The target was Immunity protein 52 domain-containing protein, from Burkholderiales.

Target sequence: MVAAFHPAVIEASPDGYFEKQVFDDKPGVGWMLYLPKIITQQQVPEAHALIPVPEAGKRQTGTIIVSVTDAPFSVDNPEHVAIANRIEIRLVDQDLLPAYVDI

Starting minibinder sequence: EEEEELEELLEIIEALIRVARRFKSPFPTLLAYLLLALAKAAEEAEEGDEEPTIEVEIGGQVFYIRVFIASRRSRRRRRRRRRRRRRLRRRRRQ

Co-folded model of the target and the binder:
């Protein structure tokens, strides 16, 4: 196992979403975004799911943000894009979304 | 220290598995490619290469999965690359 391996950010987005994300200099949510931060539903109510890392009941070190859970994220679905966009705006508002250069 | 870092990685993987189990298809497919991207990122952190991107087709769309690593080795390389870009301009490799 590689020593000192810490994933800081993991993003999963369709190709066309990069042109539609809110902030060019920061990760987009798209379908899923992992951040090494404690994020609550109260902070980001627009997310369809917030999955704690590790599981609940342990000291949380990160959060997996899922924009839509009932279908694959589709960049051609304006409601999916709007959800992802609102999450990105909320994350910046809550000072939770780092710029790429600061990762 | 190494055991703590391994535990962190396993906790992220476990959380990704919880997502795949909680939500139906195609999340198991997404999980498989996320694990591949994590493995590739770990390998490239050892070798000092750039952040890996995995292309995968899910539901008729091409998805990009990107992993940004906070390893001690990777952090030193990101700082050196930023300084080199400012002073030397082009030093990139694919």

All structures and binding effects described here were computed, not measured.

Trial 1 changed binder glutamate 8 to glutamine, glutamate 14 to lysine and tyrosine 64 to methionine. In the first helix, Glu8 had hydrogen-bonded to target His6, while Glu14 had no steady contact. Tyr64, in the second strand, had paired its backbone with target Ser13 and lain against Asp15. In the presence of these substitutions, predicted binding appeared unaffected, and the parent sequence was retained. Gln8 and Met64 preserved the old contacts, which probably explained the tolerance, although Lys14 sat near the like-charged target Lys58.

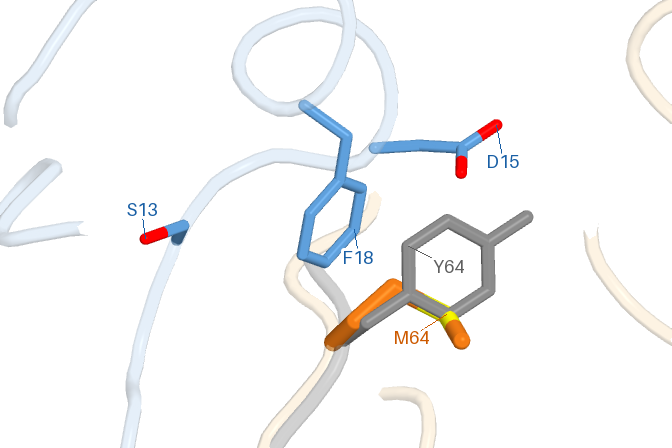
Tyrosine 64 to methionine, with the old side chain in gray, the new one in orange, and target Ser13, Asp15 and Phe18 in blue. The close-ups each come from a single predicted structure, whose polar contacts are dashed; only those that persist from model to model count as bonds in the text.

Trial 2 changed glutamate 1 to serine, alanine 70 to serine and arginine 91 to proline. Of these loop residues, only Ala70 had steady contacts, pairing its backbone with target His6 and touching His6 and Ala8. By the model's reckoning, this variant was a stronger binder, and it became the parent sequence. Ser70 kept His6 but left Ala8, and the other substitutions made no steady contact, so the contacts did not explain the gain.

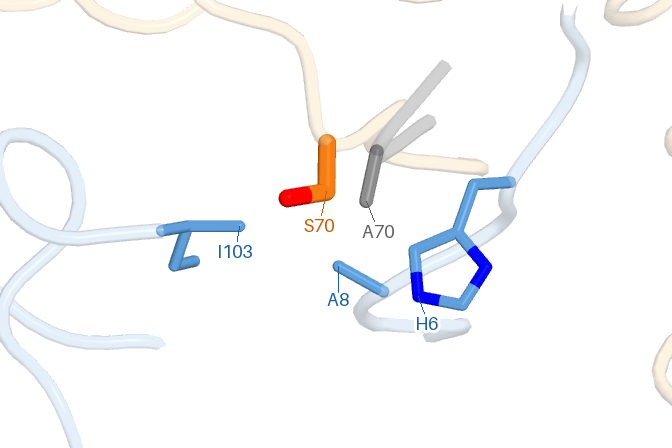
Alanine 70 to serine, near target His6, Ala8 and Ile103.

Trial 3 changed glutamate 46 to alanine, isoleucine 69 to valine and arginine 79 to glutamate. Glu46 had no steady contact, Ile69 in the second strand had rested on target Phe5, and Arg79 in the third helix had grazed target Val101 and Asp102. What these substitutions did, basically, was reduce predicted binding, and they were dropped. Val69 still reached Phe5 and Glu79 met Val101, but the binder shifted, pulling its Ala15 off target Val53 and its Pro26 off Trp31 and Pro72. That lost nonpolar packing may have been the cost.

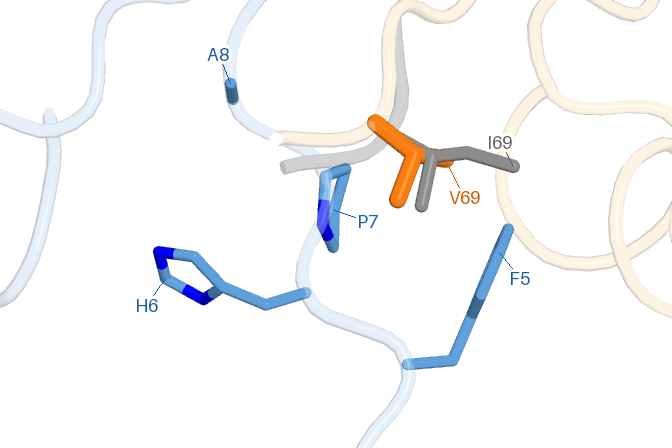
Isoleucine 69 to valine, beside target Phe5, His6, Pro7 and Ala8.

Trial 4 changed serine 70 to glycine, at the residue that had touched target His6 and paired with its backbone. Relative to the parent sequence, the computed affinity was neither raised nor lowered, and Ser70 stayed. Gly70 lost the packing but kept the backbone bond, suggesting that the main chain mattered most here.

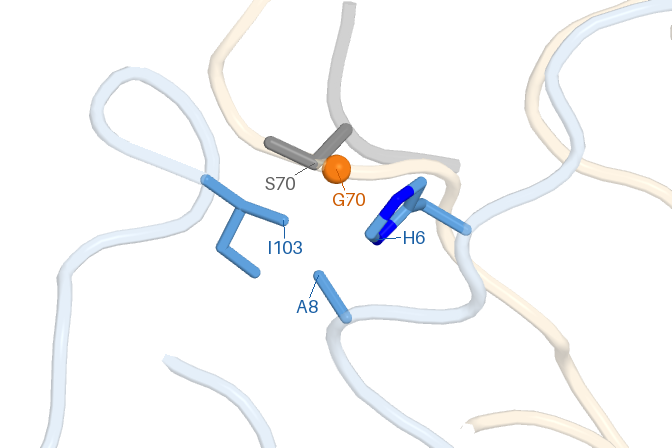
Serine 70 to glycine, near target His6, Ala8 and Ile103.

Trial 5 changed leucine 38 to tyrosine and phenylalanine 63 to isoleucine. Leu38, in the second helix, had packed against target Pro7 and Ile10, and Phe63, in the second strand, against target Ser13, Pro14, Trp31 and Phe73. Per the model, binding moved sharply downward, and the pair was discarded. Tyr38 found no steady partner, while Ile63 touched Ala12, Ser13 and Pro14 but neither aromatic residue. Tyrosine may have been too bulky for the leucine's place, though the two effects were not separated.

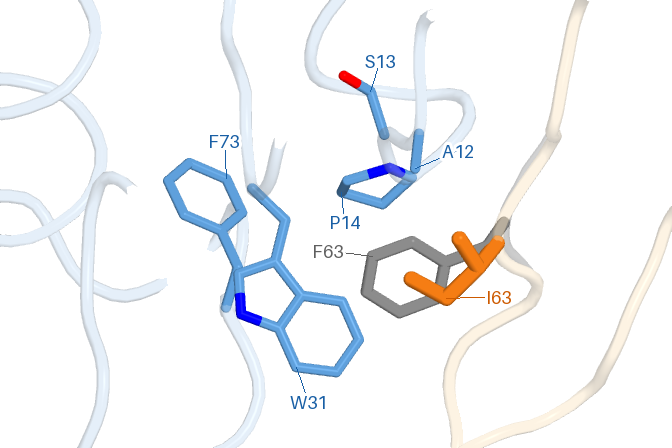
Phenylalanine 63 to isoleucine, among target Ala12, Ser13, Pro14, Trp31 and Phe73.

Trial 6 changed glutamate 11 to isoleucine and arginine 66 to histidine. Binder Glu11, in the first helix, had leaned on target Pro54, and Arg66, in the second strand, had formed backbone bonds and a salt bridge with the target's own Glu11. Following these substitutions, the target was predicted to be bound worse than by the parent sequence, which was kept. Ile11 added target Val53, and His66 held the backbone pairing but traded the salt bridge for a hydrogen bond. Neither change clearly accounted for the decline.

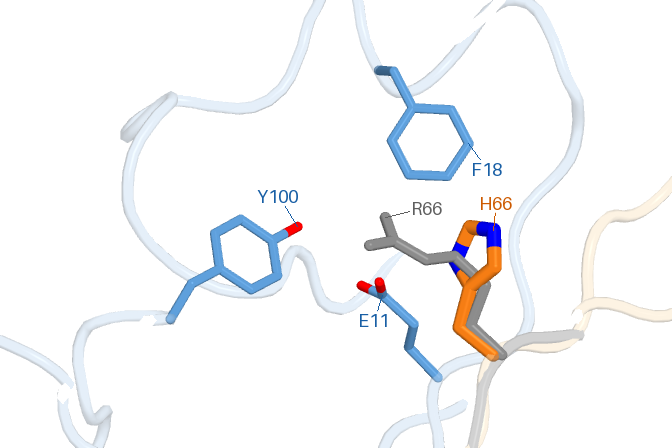
Arginine 66 to histidine, near target Glu11, Phe18 and Tyr100.

Trial 7 changed phenylalanine 27 to tryptophan and phenylalanine 68 to valine. Phe27, in the second helix, had touched target Trp31 and Val66. Phe68, in the second strand, had paired with target Ala8 and Val9 and covered Val9, Glu11, Tyr100 and Ile103. With both substitutions present, modelled binding appeared unaffected, and neither was adopted. Trp27 additionally reached Met32, while Val68 gave up Glu11 and Ile103 but remained paired. Either both were tolerated or their effects cancelled.

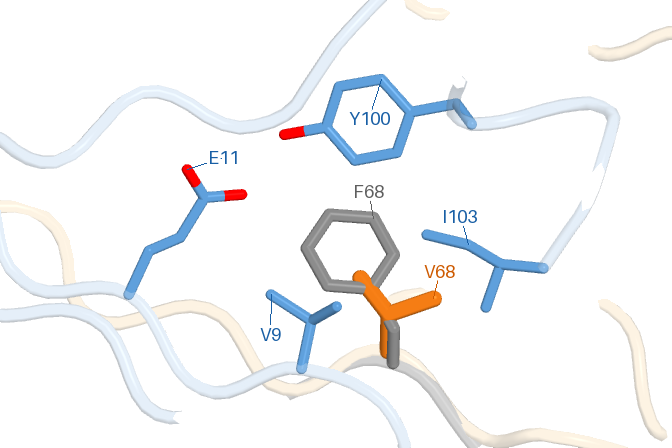
Phenylalanine 68 to valine, facing target Val9, Glu11, Tyr100 and Ile103.

Trial 8 changed arginine 18 to glycine and phenylalanine 63 to arginine. Arg18, in the first helix, had hydrogen-bonded to the backbone of target Pro52 and lain along Glu55, and Phe63 had filled the site beside target Trp31 and Phe73. By the model's reckoning, this variant was a far weaker binder than the parent sequence and was set aside. Gly18 lost its contacts, Arg63 made only a hydrogen bond to the Phe73 backbone, and the binder moved. A charge in a nonpolar site and a flexible glycine in a helix were both plausible causes.

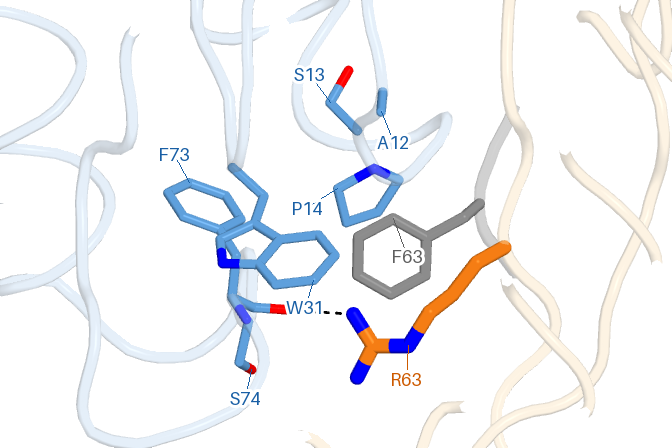
Phenylalanine 63 to arginine, among target Ser13, Pro14, Trp31 and Phe73.

Trial 9 changed isoleucine 12 to methionine, leucine 38 to tyrosine and valine 62 to aspartate. Ile12 had contacted target Tyr34, Leu38 target Pro7 and Ile10, and Val62, in the second strand, the backbone of target Asp15. The combination cut predicted binding severely and was dropped. Met12 moved to Pro54, Tyr38 met Phe5, Ala8 and Ile10, and Asp62 stayed paired but placed its negative charge near Asp15. Repulsion may have compounded an awkward fit of the tyrosine.

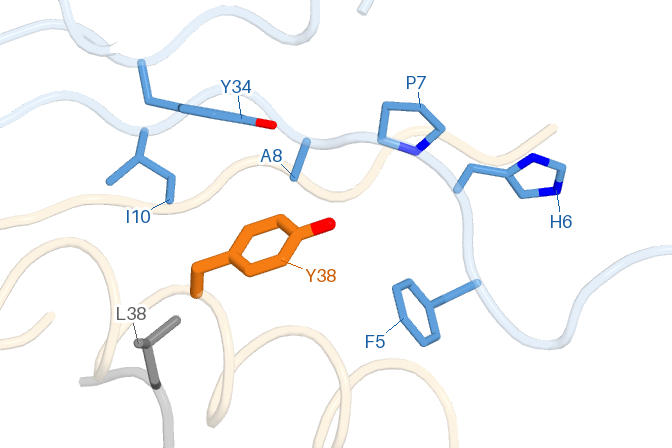
Leucine 38 to tyrosine, with the old binder overlaid on the new pose, near target Phe5, Pro7, Ala8 and Ile10.

Trial 10 changed phenylalanine 68 to isoleucine and arginine 85 to valine. Phe68 had paired with the target strand and lain over Val9, Glu11, Tyr100 and Ile103, and Arg85, in a loop, had touched target Phe18. The computed affinity was neither raised nor lowered, so the parent sequence stood. Ile68 kept everything except Glu11, and Val85 had no steady contact. As with valine, a branched nonpolar side chain seemed sufficient at position 68.

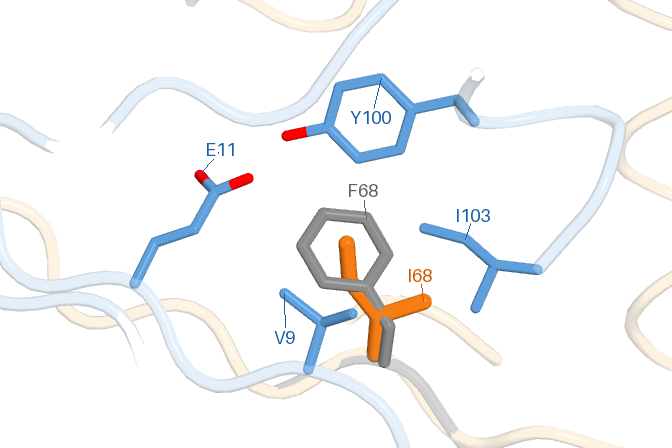
Phenylalanine 68 to isoleucine, facing target Val9, Glu11, Tyr100 and Ile103.

Trial 11 changed glutamate 11 to arginine and glutamate 46 to glycine. Binder Glu11 had touched target Pro54, whereas Glu46, in the second helix, had no steady partner. Per the model, binding moved downward, and neither substitution was kept. Neither new residue held the target, and the binder shifted, with its Phe23 leaving target Ala49 and its Pro26 leaving Trp31 and Pro72. The harm may have come indirectly, through how the helices sat.

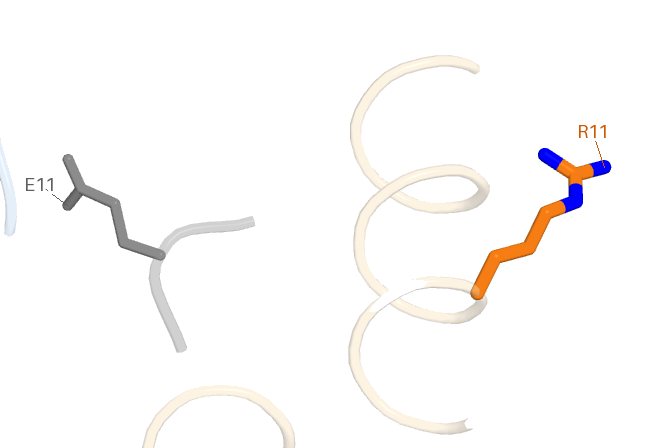
Glutamate 11 to arginine, with the old binder overlaid on the new pose and no target residue close enough to draw.

Trial 12 changed proline 28 to isoleucine, at a position early in the second helix with no steady target contact. Following this substitution, the target was predicted to be bound better, and the variant became the parent sequence. Ile28 made no steady contact either. Because proline lacks a backbone amide hydrogen, replacing it may have steadied the helix that presents Phe27 and Leu30 to target Trp31.

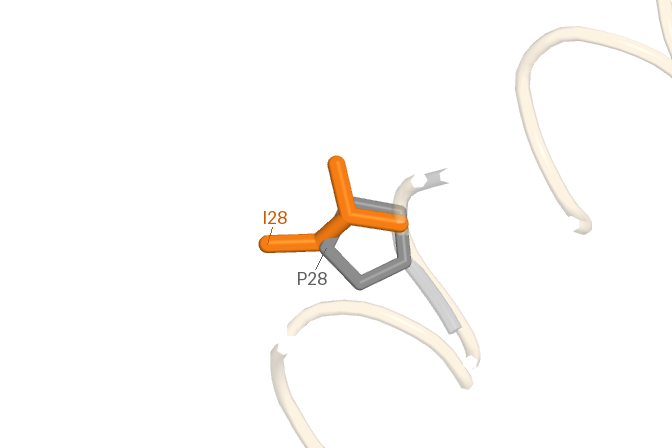
Proline 28 to isoleucine, with no target residue close enough to draw.

Trial 13 changed glutamate 5 to arginine, phenylalanine 27 to tyrosine and arginine 75 to alanine. Glu5, in the first helix, had hydrogen-bonded to the backbone of target Phe5, Phe27 had touched target Trp31, Val66 and Thr69, and Arg75, in the third helix, target Ile103. In the presence of these substitutions, predicted binding appeared greatly diminished, and they were discarded. Arg5 lay against His6 without the old bond, and Ala75 only brushed the target. Tyr27 hydrogen-bonded to Trp31 and the Val68 backbone and exchanged Thr69 for Met32. Its new bonds evidently did not offset the losses, and burying a hydroxyl may itself have been costly.

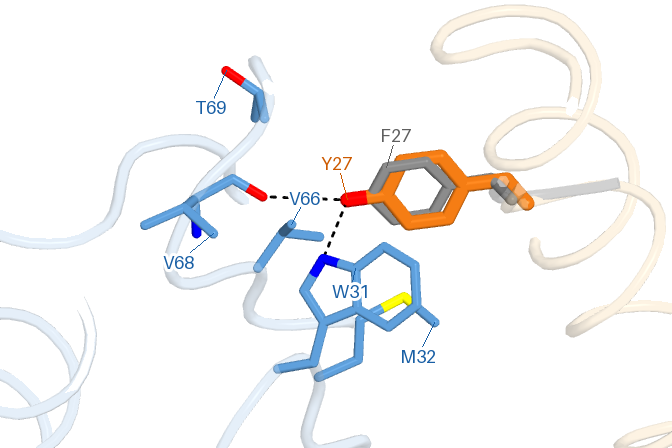
Phenylalanine 27 to tyrosine, among target Trp31, Met32, Val66, Val68 and Thr69.

Trial 14 changed leucine 9 to alanine, arginine 18 to glutamate and valine 19 to isoleucine, all in the first helix. Leu9 had contacted target Phe5, Arg18 target Pro52 and Glu55, and Val19 target Ile51 and Ile64. By the model's reckoning, this variant was a weaker binder than the parent sequence, which was retained. Ala9 touched Met1 instead, Glu18 and Ile19 had no steady contacts, and the shifted helix also let go of target His6, Tyr34 and Pro54. Lost packing and an acid facing Glu55 could both have loosened it.

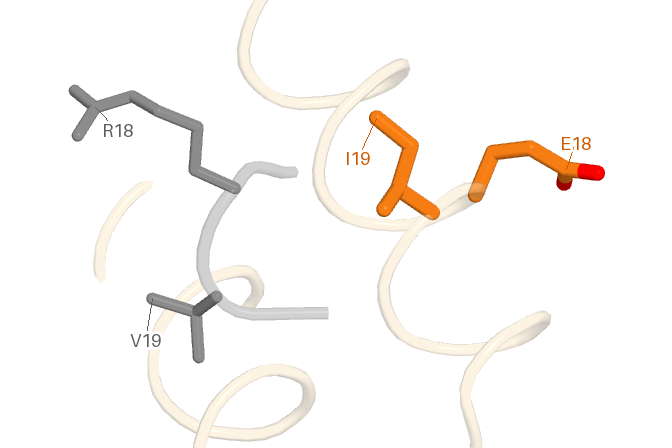
Arginine 18 to glutamate and valine 19 to isoleucine, with the old binder overlaid on the new pose and no target residue close enough to draw.

Trial 15 changed leucine 34 to glutamate and arginine 86 to proline. Leu34, in the second helix, had rested on target Met32, and Arg86, in a loop, had touched target Phe18 and hydrogen-bonded to the Asp24 backbone. Together they reduced predicted binding drastically and were dropped. Both positions lost their contacts, and binder Ala15, Val19 and Pro26 slipped off target Val53, Ile64 and Trp31. A carboxylate probably suited this nonpolar surface poorly, though the proline may have contributed.

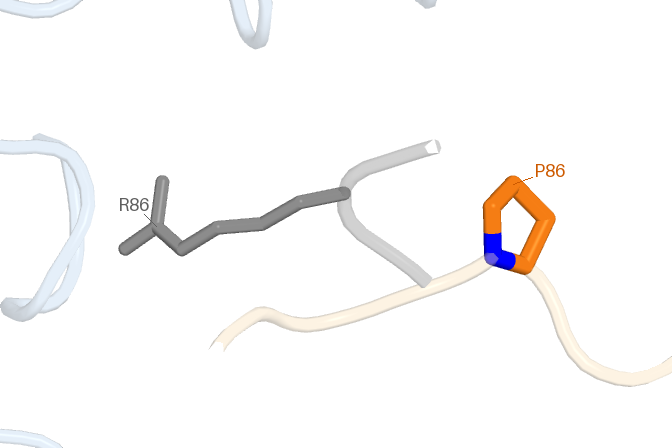
Arginine 86 to proline, with the old binder overlaid on the new pose and no target residue close enough to draw.

Trial 16 changed glutamate 5 to leucine and phenylalanine 63 to isoleucine. Glu5 had bonded to the backbone of target Phe5, and Phe63 had touched target Ser13, Pro14, Trp31 and Phe73. The computed affinity was about that of the parent sequence, which stayed in place. Leu5 spread over target Ala4, Phe5 and His6, and Ile63 exchanged Phe73 for Ala12 while this time holding Trp31. Unless Leu5 masked a loss, this pointed to Tyr38 as the larger problem in trial 5.

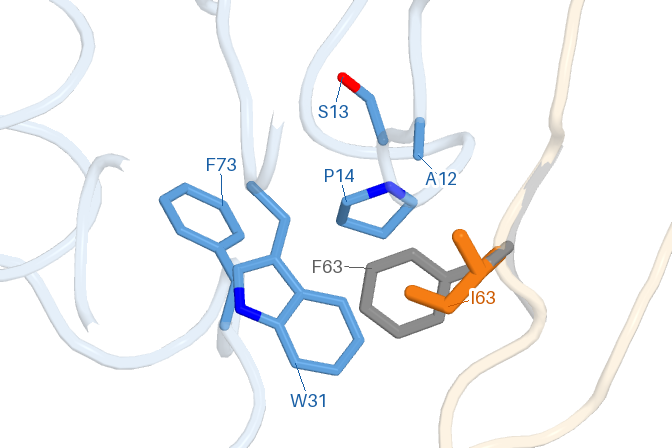
Phenylalanine 63 to isoleucine, among target Ala12, Ser13, Pro14, Trp31 and Phe73.

Trial 17 changed isoleucine 65 to valine, at a second-strand position that had only grazed target Glu11 and Ala12. Per the model, binding moved downward, and Ile65 was kept. Val65 grazed the same residues, while binder Phe27 lost target Thr69. Direct contacts explained little, but the missing methyl group may have supported the binder's own packing.

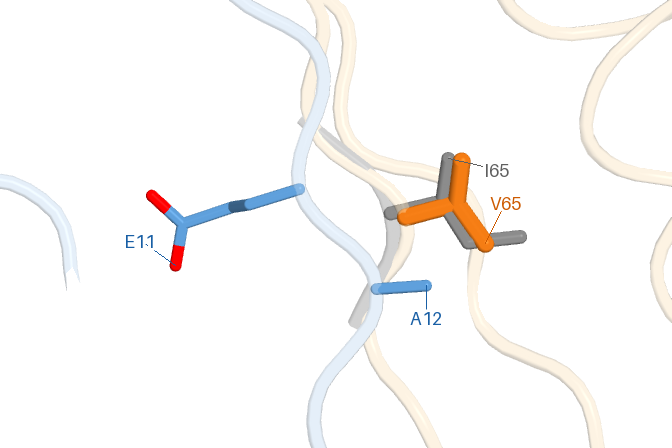
Isoleucine 65 to valine, beside target Glu11 and Ala12.

Trial 18 changed leucine 38 to alanine and phenylalanine 63 to tyrosine. Leu38 had touched target Pro7, and Phe63 target Ser13, Pro14, Trp31 and Phe73. Following these substitutions, the target was predicted to be bound far worse than by the parent sequence, and both were discarded. Tyr63 kept those contacts and added a hydrogen bond to the Phe73 backbone, but Ala38 had none, and the binder shifted, losing first-helix contacts with target Phe5, Pro52 and Val53. Position 38 seemed to need leucine's size, although it was never changed alone.

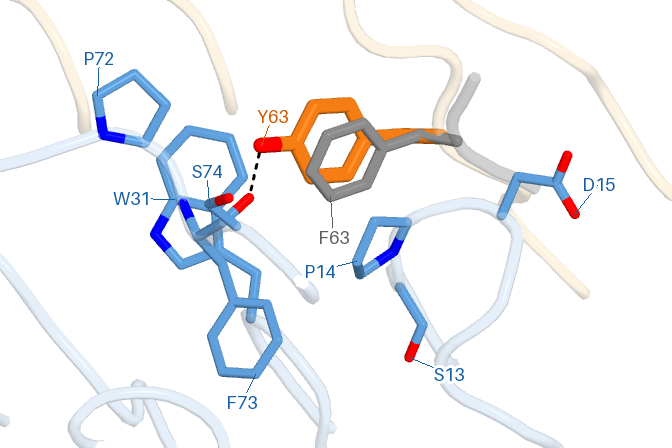
Phenylalanine 63 to tyrosine, among target Ser13, Pro14, Trp31 and Phe73.

Trial 19 changed tyrosine 64 to valine and arginine 66 to threonine. Tyr64 had paired with target Ser13 and touched Asp15, and Arg66, in this parent sequence, had held target Glu11 only through the backbone. In the presence of these substitutions, predicted binding appeared enhanced, and both were carried forward. The backbone pairing persisted, Val64 also reached target Phe18, and binder Ala45 gained target Phe5. Valine and threonine are beta-branched and favor strands, which methionine and histidine do less, so they may have firmed up the pairing.

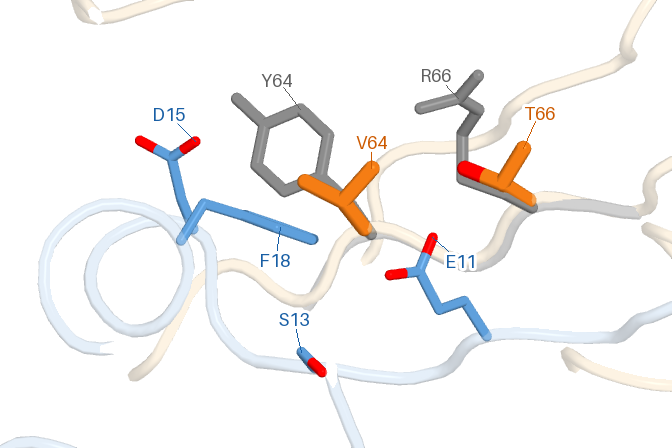
Tyrosine 64 to valine and arginine 66 to threonine, facing target Glu11, Ser13, Asp15 and Phe18.

This variant was the best overall, with a confidently modelled interface and far better predicted binding than the starting design. It carried Ser1, Ile28, Val64, Thr66, Ser70 and Pro91.

Final sequence: SEEEELEELLEIIEALIRVARRFKSPFITLLAYLLLALAKAAEEAEEGDEEPTIEVEIGGQVFVITVFISSRRSRRRRRRRRRRRRRLRRPRRQ

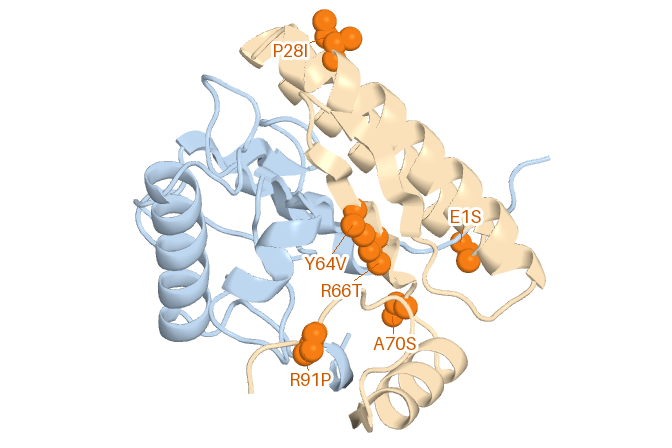
The final complex, with the target in pale blue, the binder in pale orange and side chains that differ from the start as orange spheres.

The predictions favored a binder whose residues 62 to 70 paired, backbone to backbone, with the target stretch from His6 to Asp15. Along it, they favored beta-branched residues at 64 and 66, isoleucine at 65, and a nonpolar side chain at 63 against target Trp31 and at 68 against target Val9 and Tyr100. Neither 63 nor 68 appeared to require a ring, and serine and glycine served equally at 70.

On the helices, they favored nonpolar Leu9, Ile12, Ala15 and Val19 against target Phe5, Tyr34, Val53, Ile51 and Ile64, with Arg18 at the backbone of target Pro52. They also favored an aromatic residue without a hydroxyl at 27, leucine at 34 and 38, and isoleucine over proline at 28. Changes to avoid, though inferred from combined substitutions, were a charge at 34 or 63, an acid at 18 or 62 near the target's acids, and a much larger or smaller residue at 38. Extra side-chain hydrogen bonds did not rescue predicted binding when packing was lost elsewhere.